User: What surface does this nanobody cover on the (2Fe-2S) ferredoxin from Salisediminibacterium halotolerans?

Target sequence: MGKRDLSTLEHHLFVCQGDTCKKNGAKQLRKNLKQAVEERGLKKSVLVTKTECLDRCNDKCTAVDYPAGVWYKDLNPTDAPKLAEMIETNDVWPEKTSYIRDERGFSKEMPSSIKVFYPEGKTKPEKEKKKTKKKKKKKSN

Starting nanobody: QVQLVESGGGLVQPGRSLRLSCAASGYTVSGRGSAWYRQAPGKQRELVASISSVGRTKYADSVKGRFTISRDNGKNTVYLQMNSLKPEDTAVYYCNVGFLPYWGQGTQVTVSS

The predicted pose of the binder on its target:
């Protein structure tokens, strides 16, 4: 019976178990990831779940991390310890990342750090909107 | 309701120190990752320091050795001790707990000679 407390979950890592990824070690990758997460003491903050094909077969093996929105590529089972470290520190691993989410959506451009979406908040008012209203076609804000 | 309140910023001369605080309410910081970000005018918000759910820390290269992130579970507060401040550290500083989309108003740090 699954009774996991999700209130402290910070990363839900889905490991692709589609046919192509399995042929490339995805079962062992998932096992190694669960072990690496446990060895770092992260079981309450990181959950490793297997999933069916993620439709990124050329990226085998593929895994994704949410809510951050990081899509990994070319993972080997031996990558698991470093992947667990990168996840714990929210570090970007460009050589093993195909897409990462930022405020523009998913992108192949690798930022210096993982982005966290911001609610609309006021760090500083714009200059009164007078700024170029013409662009203000308000696209939704 | 989750609220994060950043404080401790100000105008200081280069070389001085500041300690930023991020007091959380409605949400427990214990056992959760936390981070400080900063945003200078015209730039994207960047990670400055993080402390993981189990206490491991990481810093941006530009602040290593000068800044220290810490967490006080009893006060439900995350801190950023900033030493040897430089003009390049001028920014609005924001904290984040649990990597959730809740942010406070930020606290302005201005380092100017």

Expert: It covers a patch made mostly of loops. Numbering each chain sequentially, without an antibody scheme, CDR1 meets target Ser7 and Glu10, while CDR2 reaches Arg40 to Ser45 and Glu88 to Asp91. CDR3 touches target Asn90, and the framework lies against Val116 to Pro119. All structures and binding effects here come from evaluating modelled interfaces, not from measurement.

User: Taking the starting design as the reference, what does arginine 56 to lysine do in CDR2?

Expert: Predicted affinity decreases sharply, and the design has no reliable placement on the target. Binder Arg56 forms a salt bridge with target Glu88 and hydrogen-bonds to the backbone of Arg40, despite that residue's nearby positive charge. Lysine keeps the charge, but its shorter side chain and single amino group probably cannot serve both partners.

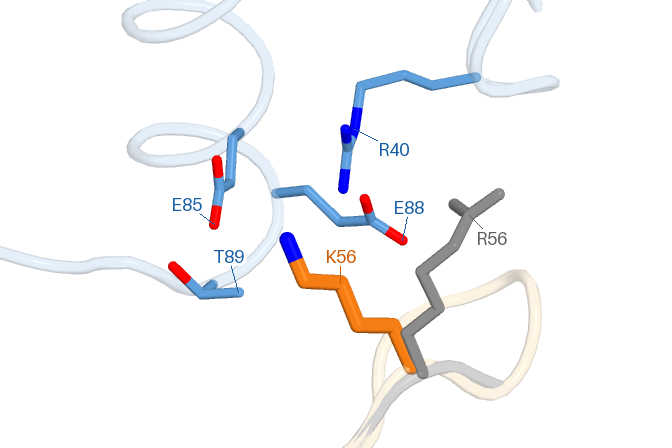
Arginine 56 to lysine, overlaid on the earlier pose near target Arg40 and Glu88, with the old side chain gray, the new one orange and target residues blue. Dashes in these pictures mark polar contacts in a single prediction; only those that persist from model to model count as bonds in the text.

User: What about serine 50 to leucine, also in CDR2?

Expert: This design ranks better and becomes the reference. Binder Ser50 only grazes target Thr89, whereas leucine packs against it as the pose shifts. The larger nonpolar side chain plausibly fills space beside the threonine's methyl group.

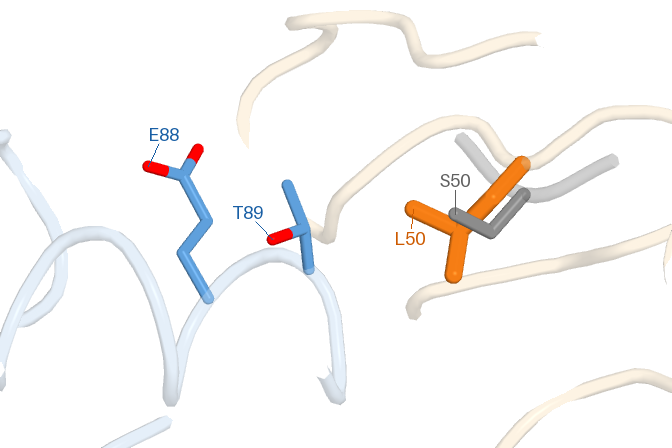
Serine 50 to leucine, with target Glu88 and Thr89.

User: And glycine 33 to serine in CDR1, with tyrosine 102 to tryptophan in CDR3?

Expert: The pair is expected to enhance affinity, so both enter the reference. Binder Ser33 keeps glycine's backbone hydrogen bond to target Glu10 and adds one through its hydroxyl, a good partner for a carboxylate. Neither aromatic at 102 contacts the target consistently, and binder Asn96 loses its packing on target Val116. The added bond is a plausible explanation, though the substitutions are not tested separately.

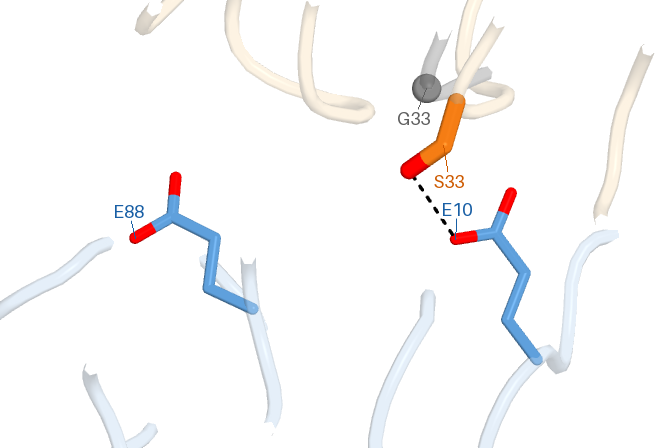
Glycine 33 to serine, with target Glu10 and Glu88.

User: How does arginine 32 to leucine in CDR1 fare with arginine 56 to asparagine?

Expert: It ranks worse. Binder Leu32 keeps the packing on target Thr8 and adds Glu10, but cannot make arginine's hydrogen bond to the Ser7 backbone. Binder Asn56 packs on and hydrogen-bonds to target Glu88, yet gives up the salt bridge and the contacts with Arg40. Either loss could matter.

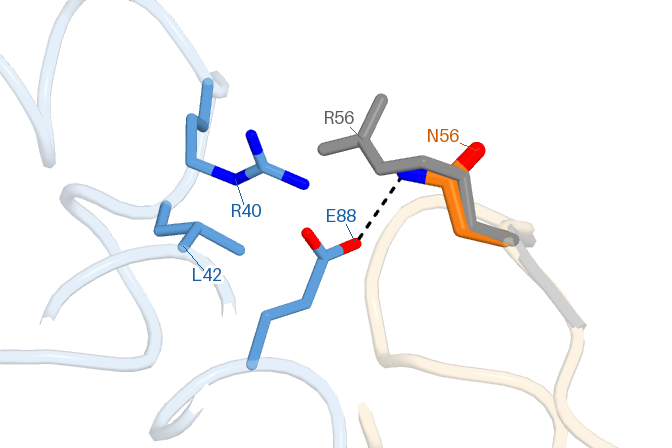
Arginine 56 to asparagine, with target Arg40, Leu42 and Glu88.

User: Suppose we combine arginine 32 to proline with leucine 50 to tyrosine?

Expert: That is expected to hurt considerably. Binder Pro32 loses target Ser7 and Thr8 and only brushes Glu10. Binder Tyr50 still packs on target Thr89 and adds packing and a hydrogen bond to Glu88's backbone. However, the pose moves, separating binder Gln44 from target Lys115 and binder Phe99 from target Glu10. Proline's rigidity or tyrosine's bulk could be responsible.

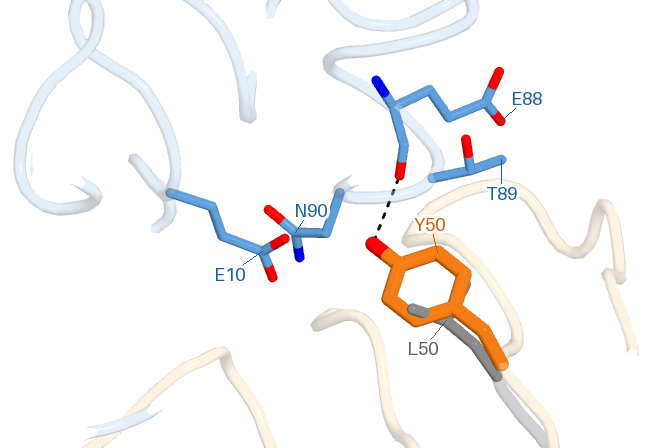
Leucine 50 to tyrosine, with target Glu88, Thr89 and Asn90.

User: What happens with arginine 32 to phenylalanine and serine 33 to asparagine?

Expert: Predicted affinity decreases substantially. Binder Phe32 packs on target Thr8 and Glu10 without bonding to Ser7. Binder Asn33 keeps the backbone bond to target Glu10, but trades the side-chain bond for packing and a bond to Glu88's backbone. In the shifted pose, binder Leu50 and Phe99 gain target Asn90 and His11 respectively, while binder Trp103 leaves target Tyr118. The new contacts apparently do not make up for the lost ones.

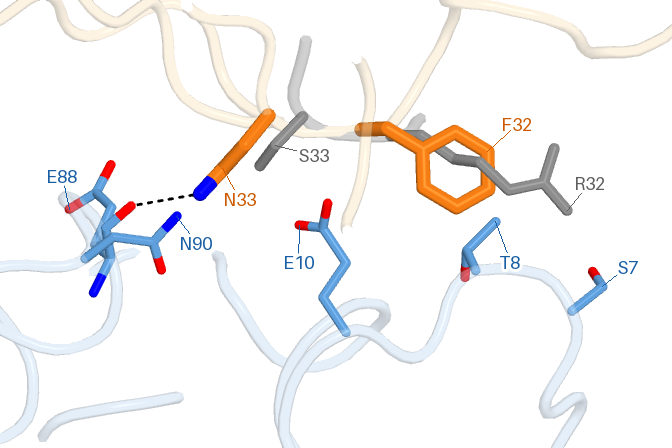
Arginine 32 to phenylalanine and serine 33 to asparagine, with target Ser7, Thr8, Glu10 and Glu88.

User: And arginine 32 to glutamine, with proline 101 to glutamate in CDR3?

Expert: The design ranks far worse, with no trustworthy pose from which to read contacts. In the reference, binder Arg32 engages target Ser7 and Thr8, while binder Pro101 lightly touches target Phe117 and Pro119. Glutamine's shorter reach or glutamate's charge beside nonpolar residues might explain the result.

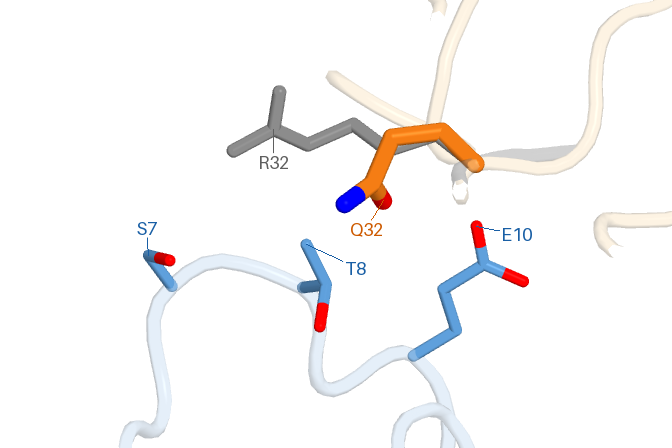
Arginine 32 to glutamine, overlaid on the earlier pose near target Ser7, Thr8 and Glu10.

User: What about serine 33 to threonine, with phenylalanine 99 to isoleucine in CDR3?

Expert: Predicted affinity increases, making this the new reference. Binder Thr33 preserves serine's hydrogen bonding to target Glu10. Binder Ile99 keeps the packing on Glu10 but exchanges target Asn90 for Pro67 and Val116, nonpolar neighbours that should suit it. The pose shifts, and binder Arg32 and Gln44 lose target Thr8 and Lys115 respectively. The credit belongs to the pair.

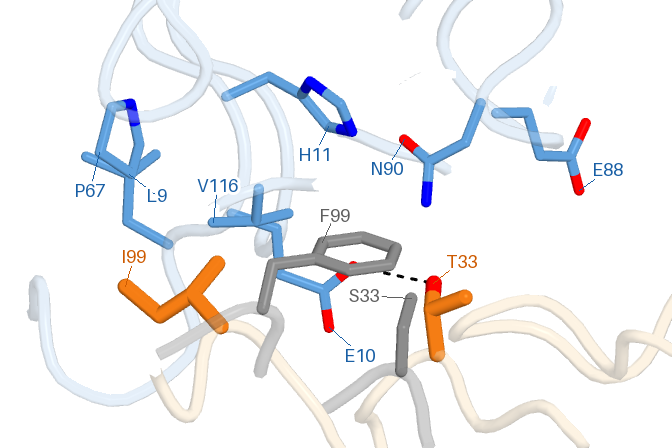
Phenylalanine 99 to isoleucine and serine 33 to threonine, with target Glu10, Pro67, Asn90 and Val116.

User: How about leucine 50 to asparagine with proline 101 to methionine?

Expert: These substitutions are expected to reduce affinity. Binder Asn50 merely skims target Glu88, Thr89 and Asn90, where leucine packs on Thr89. At binder position 101, packing moves from target Phe117 to Pro119, while binder Asn96 picks up Phe117. Losing leucine's packing is a plausible cause, consistent with its advantage over serine, though methionine may contribute.

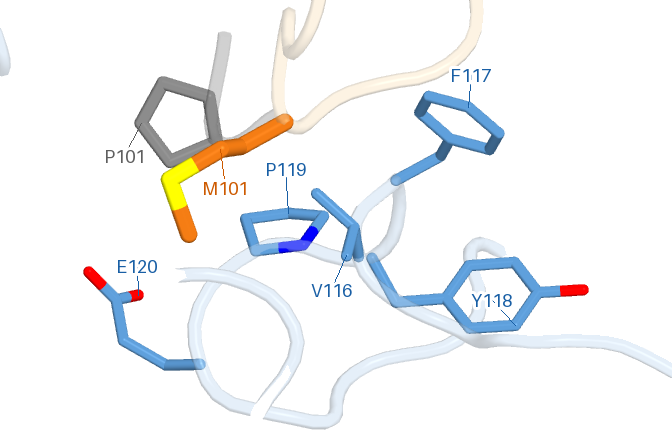
Proline 101 to methionine, with target Phe117, Tyr118 and Pro119.

User: What follows from threonine 33 to glutamate and isoleucine 99 to methionine?

Expert: A large decrease in predicted affinity. The pose changes, and both positions leave their former partners: binder Glu33 just grazes target Glu103, and binder Met99 packs on target Asp102. Glutamate at 33 would put a negative charge beside target Glu10, so repulsion may drive the move, although methionine's role is unresolved.

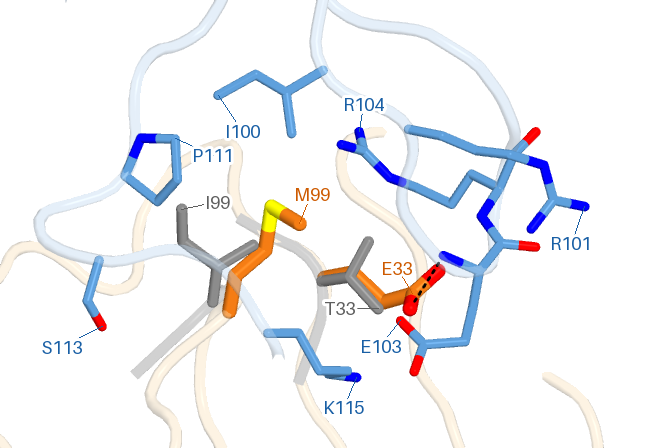
Isoleucine 99 to methionine and threonine 33 to glutamate, with the old binder overlaid on the new pose near target Arg101, Glu103 and Arg104.

User: And proline 101 to asparagine alone?

Expert: Predicted affinity is essentially unchanged, and the reference keeps proline. Binder Asn101 packs on target Phe117 as proline does, suggesting that this contact does not require the proline ring.

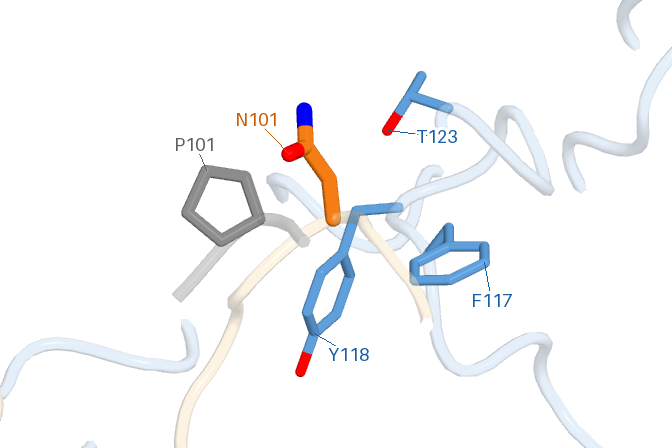
Proline 101 to asparagine, with target Phe117 and Tyr118.

User: In CDR2, what do serine 52 to lysine and valine 54 to leucine do?

Expert: They are expected to reduce affinity greatly, and no dependable pose emerges. In the reference, binder Ser52 packs on and hydrogen-bonds to target Glu88, while binder Val54 rests against target Leu42. Lysine complements glutamate's charge, but both replacements are larger and may crowd a close fit.

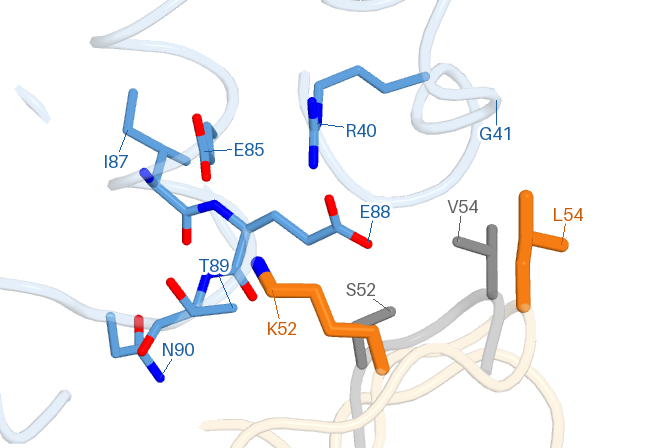
Valine 54 to leucine and serine 52 to lysine, overlaid on the earlier pose near target Arg40, Gly41 and Glu88.

User: What about isoleucine 99 to threonine?

Expert: It ranks about the same, so isoleucine stays. Binder Thr99 retains target Glu10 and Pro67 but loses Val116. Both side chains branch at the beta carbon, so that shape may matter more than reaching Val116.

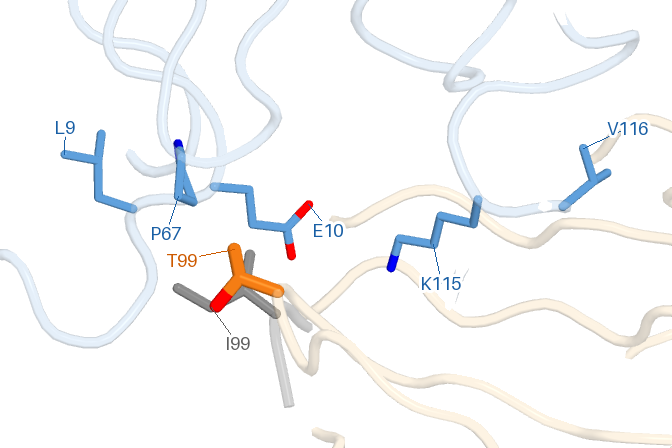
Isoleucine 99 to threonine, with target Glu10, Pro67 and Val116.

User: And glycine 98 to isoleucine with leucine 100 to valine, both in CDR3?

Expert: The combination is expected to hurt. Binder Gly98 brushes target Glu10, and isoleucine makes only faint contact with Asn90, Lys115 and Val116. Binder Val100 lacks leucine's backbone hydrogen bond to target Tyr118, and binder Ile99 loses target Pro67. Since valine offers the same backbone groups, these losses suggest an altered loop shape.

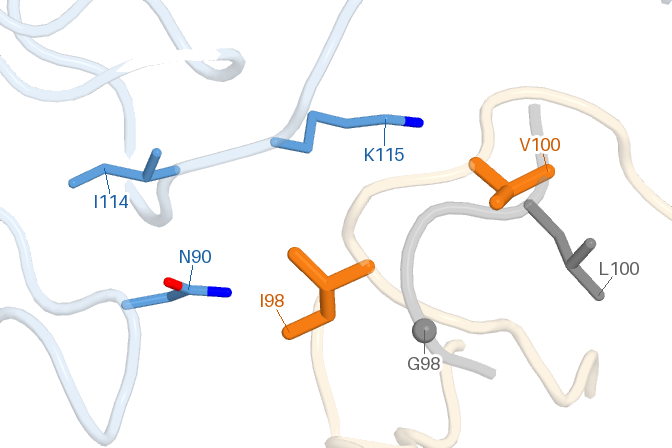
Glycine 98 to isoleucine and leucine 100 to valine, with the old binder overlaid on the new pose near target Asn90, Ile114 and Lys115.

User: How does serine 53 to asparagine in CDR2 fare with proline 101 to valine?

Expert: The design ranks worse. Binder Asn53 keeps the hydrogen bond to target Ser45, but binder Val101 has no lasting target contact, where proline packs on Phe117. That loss may be the cause, though an effect of asparagine cannot be excluded.

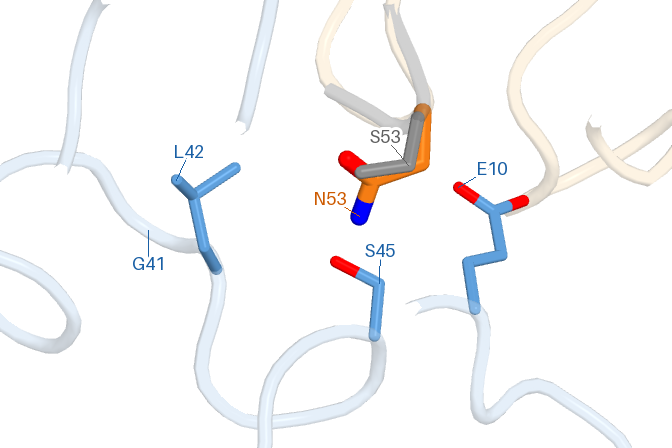
Serine 53 to asparagine, with target Leu42 and Ser45.

User: Which design is best overall?

Expert: The one carrying glycine 33 to threonine, serine 50 to leucine, phenylalanine 99 to isoleucine and tyrosine 102 to tryptophan. It ranks far better than the start, with a confidently predicted interface.

Final nanobody: QVQLVESGGGLVQPGRSLRLSCAASGYTVSGRTSAWYRQAPGKQRELVALISSVGRTKYADSVKGRFTISRDNGKNTVYLQMNSLKPEDTAVYYCNVGILPWWGQGTQVTVSS

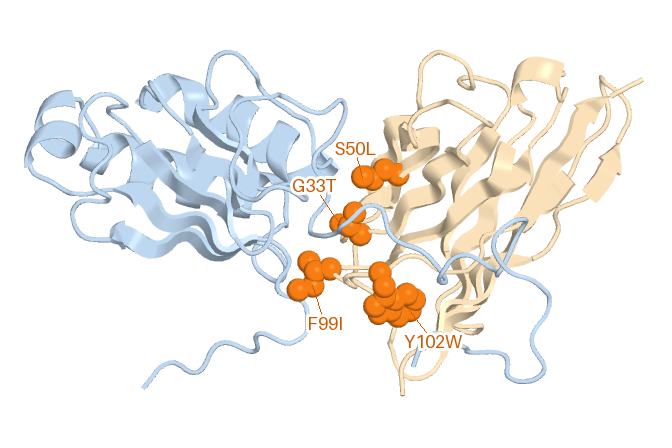
The final complex, with the target pale blue, the binder pale orange and side chains that differ from the start as orange spheres.

User: What does this target want from a binder?

Expert: The predictions favor arginine at binder position 56, spanning target Glu88 and the Arg40 backbone, and leucine at 50 against target Thr89. Mostly on evidence from paired substitutions, they also favor a small hydroxyl side chain at 33 for target Glu10, arginine at 32 for the Ser7 backbone, and isoleucine or threonine at 99 against Glu10 and Pro67.

Around these, binder Ser52 bonds to target Glu88, binder Val54 packs on target Leu42, and binder Leu100's backbone bonds to target Tyr118. Proline or asparagine at 101 maintains packing on target Phe117. Binder Lys58 forms a salt bridge with target Asp91, though its importance is untested.

The predictions argue against lysine at 56 and, less certainly, against replacing Arg32, placing a negative charge at 33, enlarging 52 and 54 together, or changing 98 and 100 together.